# Nanobody replacements against a Dysgonomonas DUF4286 protein

The starting design is a 115-residue nanobody with no reliably predicted position on its target, a DUF4286 family protein from unclassified Dysgonomonas. All structures and binding outcomes here are computed, not measured.

Target: MFIYNTTFHIDDDILDDGLVFLKKVYIPQALVSGELYEARLSFIHHQHEESGSSFSLQFRTQSVEDLNNWAQTDGFILQQKMVELFGNKMTGFNTLLEEIDFYK

Starting design: QVQLVESGGGLVQAGGSLRLSCAASGFTVSSKIMYWYRQAPGKEREWVAAISKDDSGTEYADSVKGRFTISRDNAKNTVYLQMNSLKPEDTAVYYCYVFVDDDYWGQGTQVTVSA

The two are predicted to dock like this:
């Protein structure tokens, strides 16, 4: 089981617009192919004063192959849309996680 | 107080064109990203186009890119969707959308493209 995490940083002046883009455009379109599923959007609470806000967007994926296919197609397109609408005021950092164990 | 009213829908043959309008009140269209969505019968509502605050940034769903153009007239507080080279699969109710303090949707305008 893999989790594809992107940490988004969104500048204050476009915060609402960036979140709307994630909820209404990015996530619905990212899920279309089925290569990514079970989206989870979380606010990242920071411990220090800083400008902007950070969010974690996580998807599950079954394999690195599925993630790579998505990244080269839907992922590339979604990145281009984000840059066109927000420029450098919204940026992302990607991390691939592999779930080792789940404890209840 | 926030209202969005779509107009300009209708019946058109494939290959034809329509221009949709979204008249806004209760906020200034130049202050927000404005969106067009559509919903075909029995399908989920899907994003079509977006325009940034400064008009220099526009984006489109892949299915309409190159055929549809989103624009705005700040003096009239109105957003447009120019739809060219229409296809039967473009048949849907088209909605204008904005987030101000909450989600706001217009009532929708029907576009029907006959083969």

Numbering is sequential along each chain, not by antibody convention. Replacements are always in the binder, and the parent is the best design so far.

## 1. Y35->N, E59->G, Y97->V, F99->G

With these replacements across all three CDRs, predicted affinity falls. Three aromatic rings and a charge are removed, but neither design docks convincingly, so contacts cannot explain the loss. The parent stays.

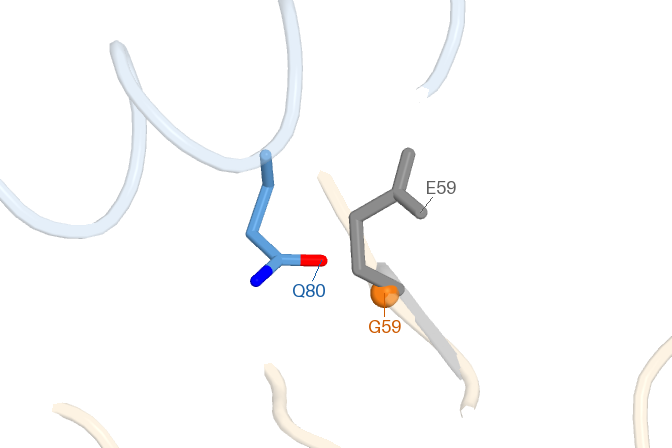
E59->G near target Q80, with the old binder laid onto the new pose, the old side chain gray, the new one orange and target residues blue. Here and below, any dashes link polar atoms that lie close in one sampled model; the text follows the consensus of the predictions, so the two can differ.

## 2. I33->M

I33->M in CDR1 greatly strengthens predicted binding. A defined pose appears, with M33 against target D17, L85 and F86. Flexible, unbranched methionine may reach this partly hydrophobic patch more easily than isoleucine. This mutant becomes the parent.

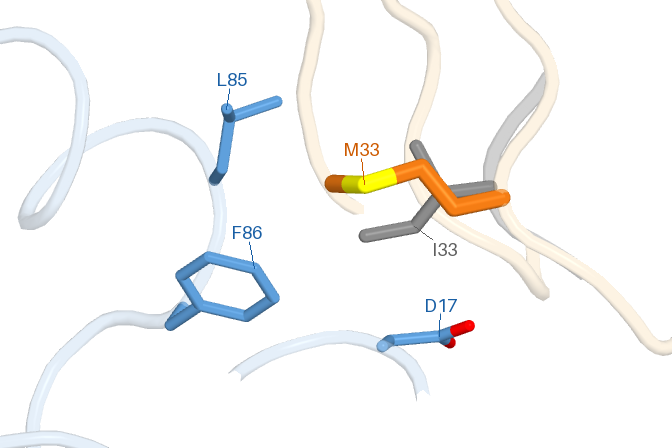
I33->M with target D17, L85 and F86.

## 3. D54->Y

For predicted binding, D54->Y in CDR2 is very harmful. D54 has no lasting target contact, yet with tyrosine the pose becomes uncertain. No specific contact accounts for this, and D54 stays.

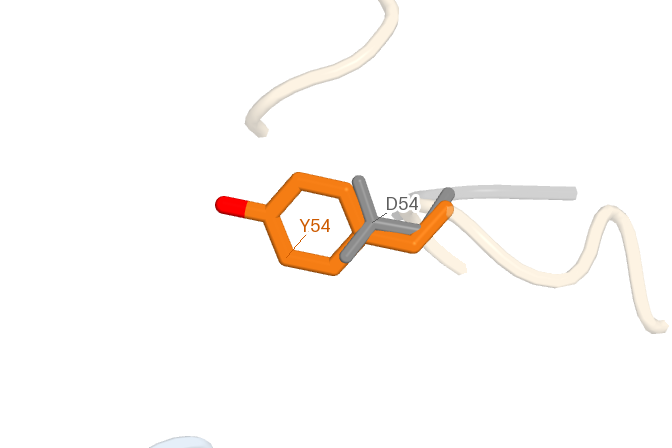
D54->Y, with no target residue close enough to draw.

## 4. G57->T

Following G57->T in CDR2, predicted binding is essentially unaltered. Both residues only graze target E84 and L85. Elsewhere, binder Y37 meets target K24 and binder K53 pairs with target D17, while binder S52 loses its hydrogen bond to the target L85 backbone. These shifts may cancel, and the parent stays.

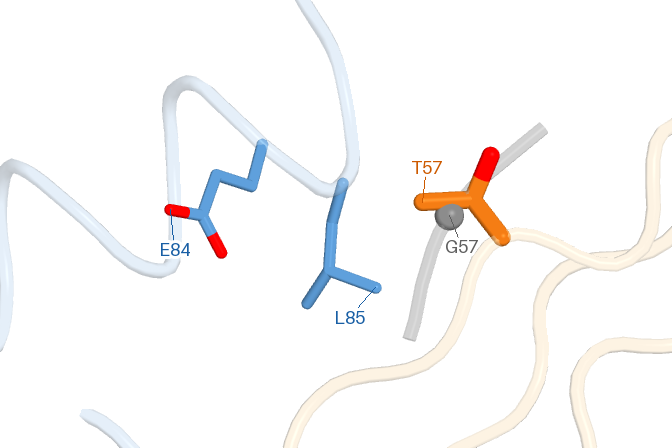
G57->T with target E84 and L85.

## 5. S52->T

With S52->T in CDR2, predicted affinity rises. Serine's hydrogen bond to the target L85 backbone gives way to packing against that leucine, plausibly helped by threonine's extra methyl group. Binder K53 also gains a salt bridge to target D17. T52 is carried forward.

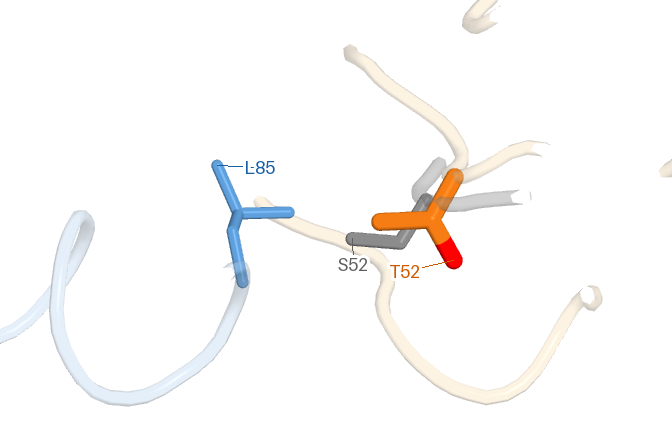
S52->T with target L85.

## 6. D54->Y

On the T52 parent, D54->Y sharply weakens predicted binding. Neither side chain engages the target consistently, so the cost is unexplained. The replacement is dropped.

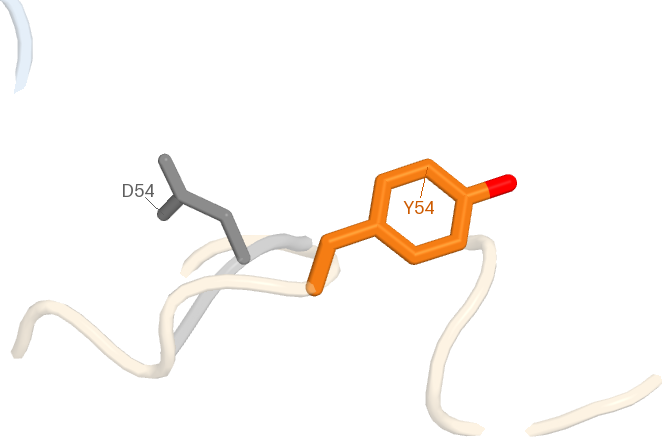
D54->Y, with no target residue within drawing range.

## 7. E59->N

For modelled binding, E59->N in CDR2 is strongly detrimental. E59 lies against target K81, E84 and L85, attracted by K81 but near the like charge of E84. Asparagine keeps the K81 and L85 packing and hydrogen-bonds to E84, but loses the salt bridge. It may be too short and polar to compensate with hydrophobic contact. E59 stays.

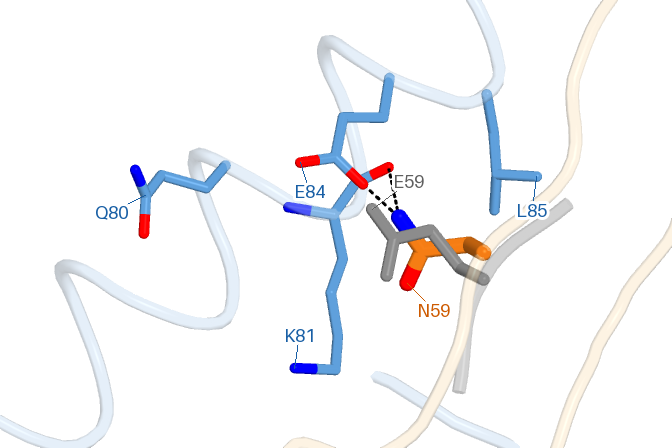
E59->N with target Q80, K81, E84 and L85.

## 8. K53->E, G57->S

Following these CDR2 replacements, predicted binding is reduced. K53 hydrogen-bonds to the target D13 backbone and forms a salt bridge with D17, whereas glutamate brings a like charge near D17. Position 57 stays peripheral. Charge reversal is the likelier cause, though it is not isolated. Neither is kept.

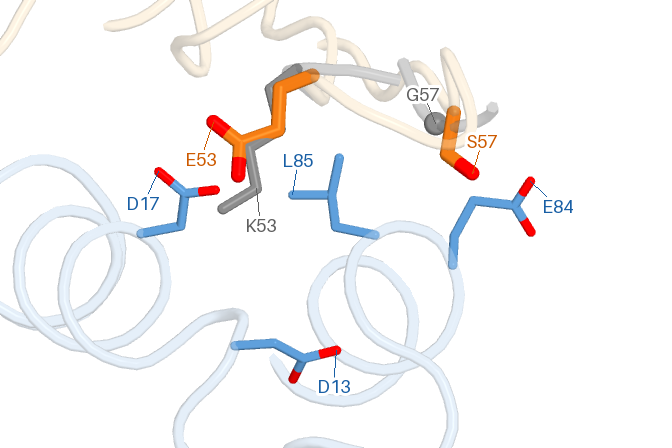
K53->E and G57->S with target D13, D17, E84 and L85.

## 9. Y35->L, A50->L

With this pair, predicted affinity rises. In CDR1, Y35 rests on target V20 and V25, which the smaller leucine only brushes. In CDR2, A50 has no consistent contact, but L50 reaches target F21 and L85, so moving bulk there may suit this hydrophobic surface.

Binder M33 shifts from target L85 to V20, and T52 loosens from L85. Binder K53 trades its D17 salt bridge for a backbone hydrogen bond, and binder K65 pairs with target E84. Both leucines enter the parent.

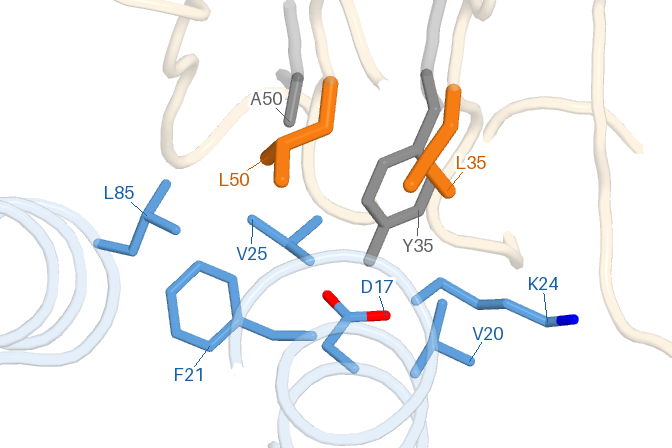
Y35->L and A50->L with target D17, V20, F21, K24, V25 and L85.

## 10. S31->E, L35->Y, L50->A, T52->S

This combination greatly weakens predicted binding. Y35 regains target V20 and V25, but A50 gives up the packing with F21 and L85, and binder M33 leaves V20 for L85. Position 31 in CDR1 stays off the interface. Undoing the gains of mutants 5 and 9 probably explains much of the loss. The parent stays.

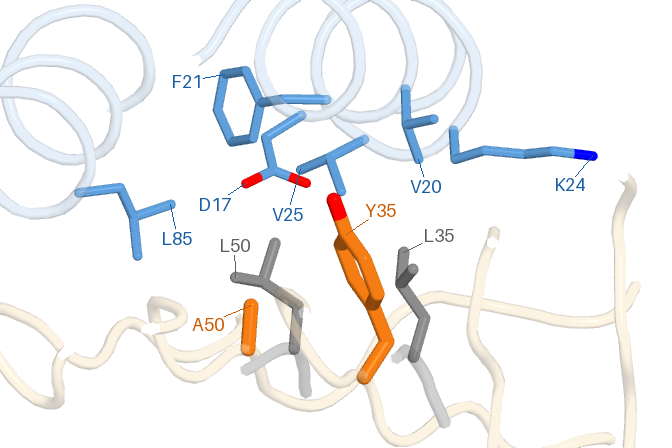
L35->Y and L50->A with target D17, V20, F21, K24, V25 and L85.

## 11. D54->Y

On the current parent, D54->Y is inconsequential for predicted binding. Position 54 still has no stable contact. Binder K53 gains a salt bridge to target D16 and binder F99 settles against V20, while binder K65 loses its pairing with E84. The effect of tyrosine appears to depend on the parent. It is not kept.

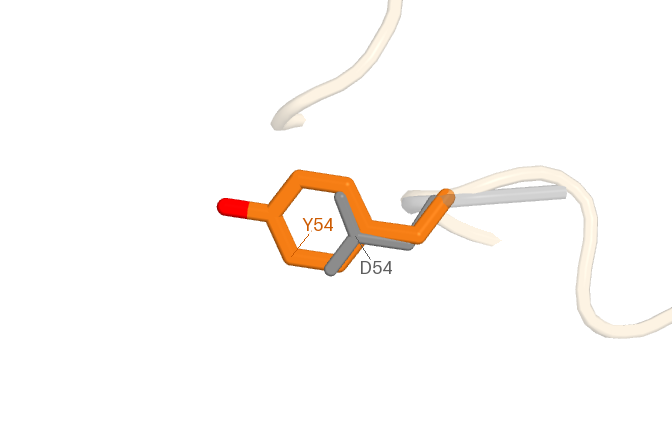
D54->Y, with no target residue near enough to show.

## 12. M33->F, L35->F, L50->I, D103->H

Following these replacements, predicted binding is much reduced, and the pose is no longer reliable. In the parent, M33 contacts target D17, V20 and F86, L50 meets F21 and L85, and D103 in CDR3 forms a salt bridge with K24. Crowding by rigid rings, altered branching or the lost charge could each contribute. None is kept.

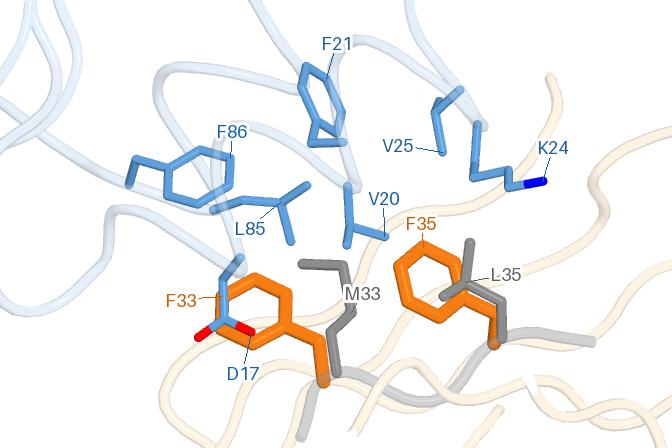
M33->F and L35->F with target D17, V20, F21, K24, V25, L85 and F86.

## 13. D54->Y, F99->D

With this pair, predicted affinity holds steady. In CDR3, D99 lies against target V20, which F99 only skims. Y54 stays off the target, and binder K53 and K65 shift as in mutant 11, suggesting that the ring at 99 is dispensable. The parent stays.

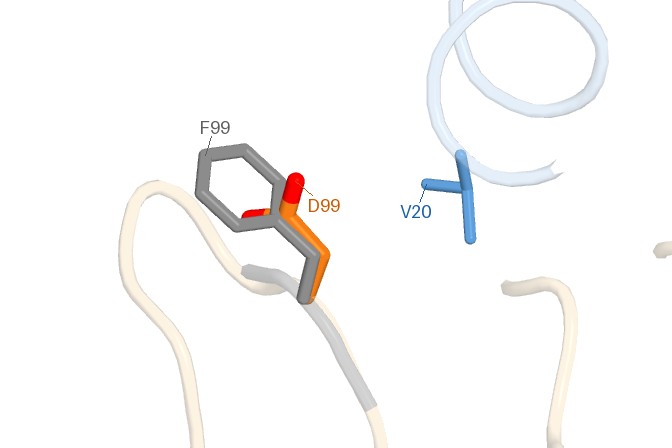
F99->D with target V20.

## 14. K53->Q

K53->Q weakens predicted binding. Glutamine keeps the packing and backbone hydrogen bond with target D17 and adds another hydrogen bond there, but loses the one to the D13 backbone. Together with mutant 8, this suggests that the acidic patch prefers a positive charge. K53 stays.

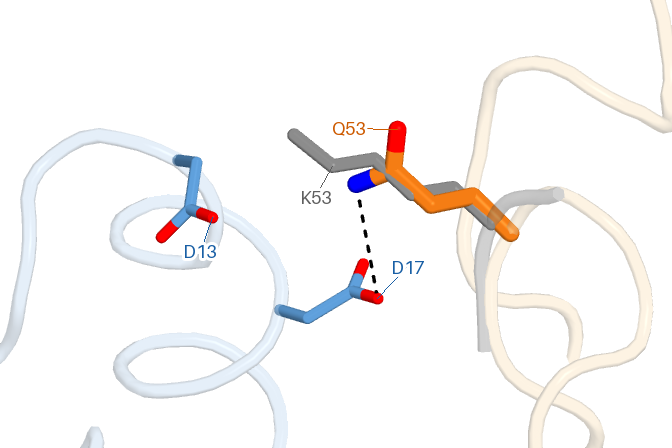
K53->Q with target D13 and D17.

## 15. S56->G, G57->R, E59->L, F99->D

For predicted binding, this set is beneficial. Where G57 only grazes target L85, arginine hydrogen-bonds to the backbone of E84 and L85. L59 gives up the K81 salt bridge but removes the like charge beside E84 and extends its packing to F21, which binder L50 leaves. D99 meets target V20, and position 56 in CDR2 makes no lasting contact.

Binder K53 exchanges its D13 hydrogen bond for a D16 salt bridge, and T52 closes on L85. R57 and L59 are plausible contributors, but neither is isolated. All four are carried forward.

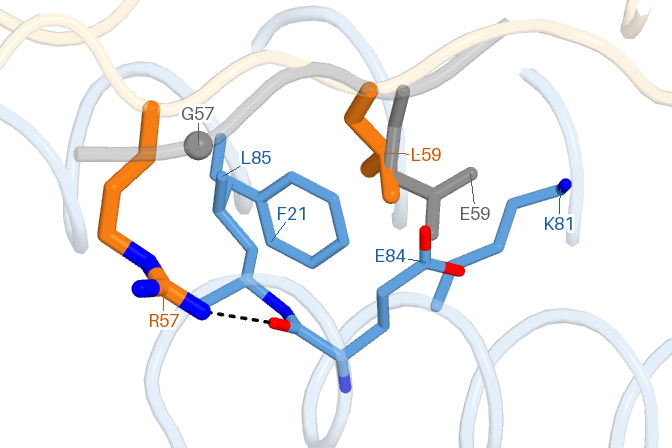
E59->L and G57->R with target F21, K81, E84 and L85.

## 16. T58->L

Following T58->L in CDR2, predicted binding is about the same. Threonine skims target L85, and leucine skims E84 and L85, probably too lightly to matter. T58 stays.

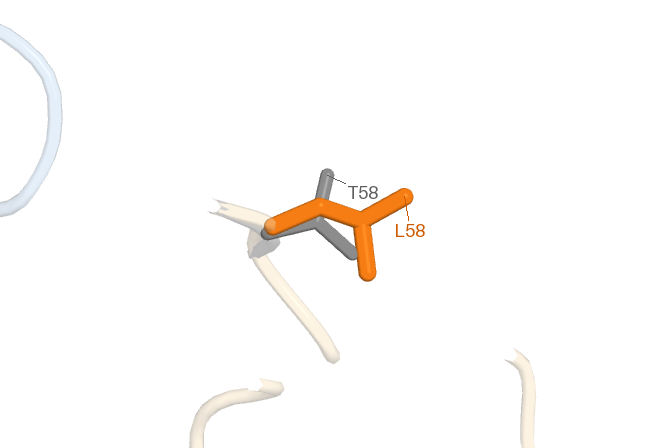
T58->L, with no target residue close enough to draw.

## The best design and what the target favors

Mutant 15 is the best overall, with a confidently modelled interface and far stronger predicted binding than the start. It carries I33->M, Y35->L, A50->L, S52->T, S56->G, G57->R, E59->L and F99->D.

Final design: QVQLVESGGGLVQAGGSLRLSCAASGFTVSSKMMLWYRQAPGKEREWVALITKDDGRTLYADSVKGRFTISRDNAKNTVYLQMNSLKPEDTAVYYCYVDVDDDYWGQGTQVTVSA

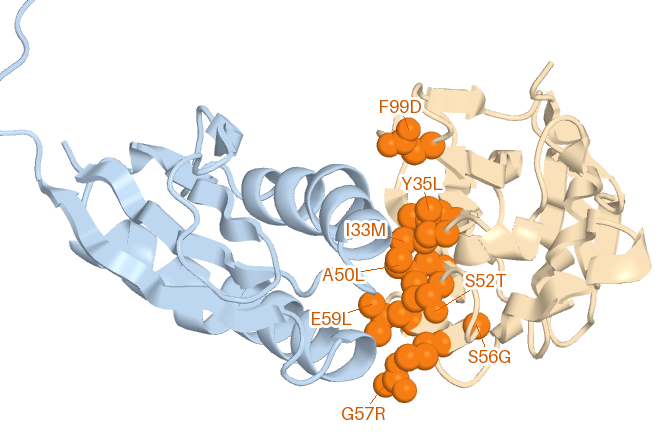
The final complex, with the target pale blue, the binder pale orange and side chains that differ from the start as orange spheres.

The predictions favor mostly aliphatic cover for the target's helical hydrophobic patch: binder M33 against V20, L50 and T52 against L85, L59 against F21 and L85, and framework W47 against V25. M33 and T52 each bring a predicted gain alone, while the leucines are supported only in combinations.

Around that patch, they favor complementary charges: binder K53 beside target D16 and D17, D103 with K24, and framework D62 and K65 with K81 and E84 respectively. Binder R57 supplies a long hydrogen-bond donor to the E84 and L85 backbone, while Y37 and Y60 hydrogen-bond with K24 and K81.

The predictions argue against removing the positive charge at binder position 53, placing asparagine at 59, or changing 33, 35, 50 and 103 together as in mutant 12. Tyrosine at 54 is at best neutral for predicted binding, and leucine at 58 offers no clear gain.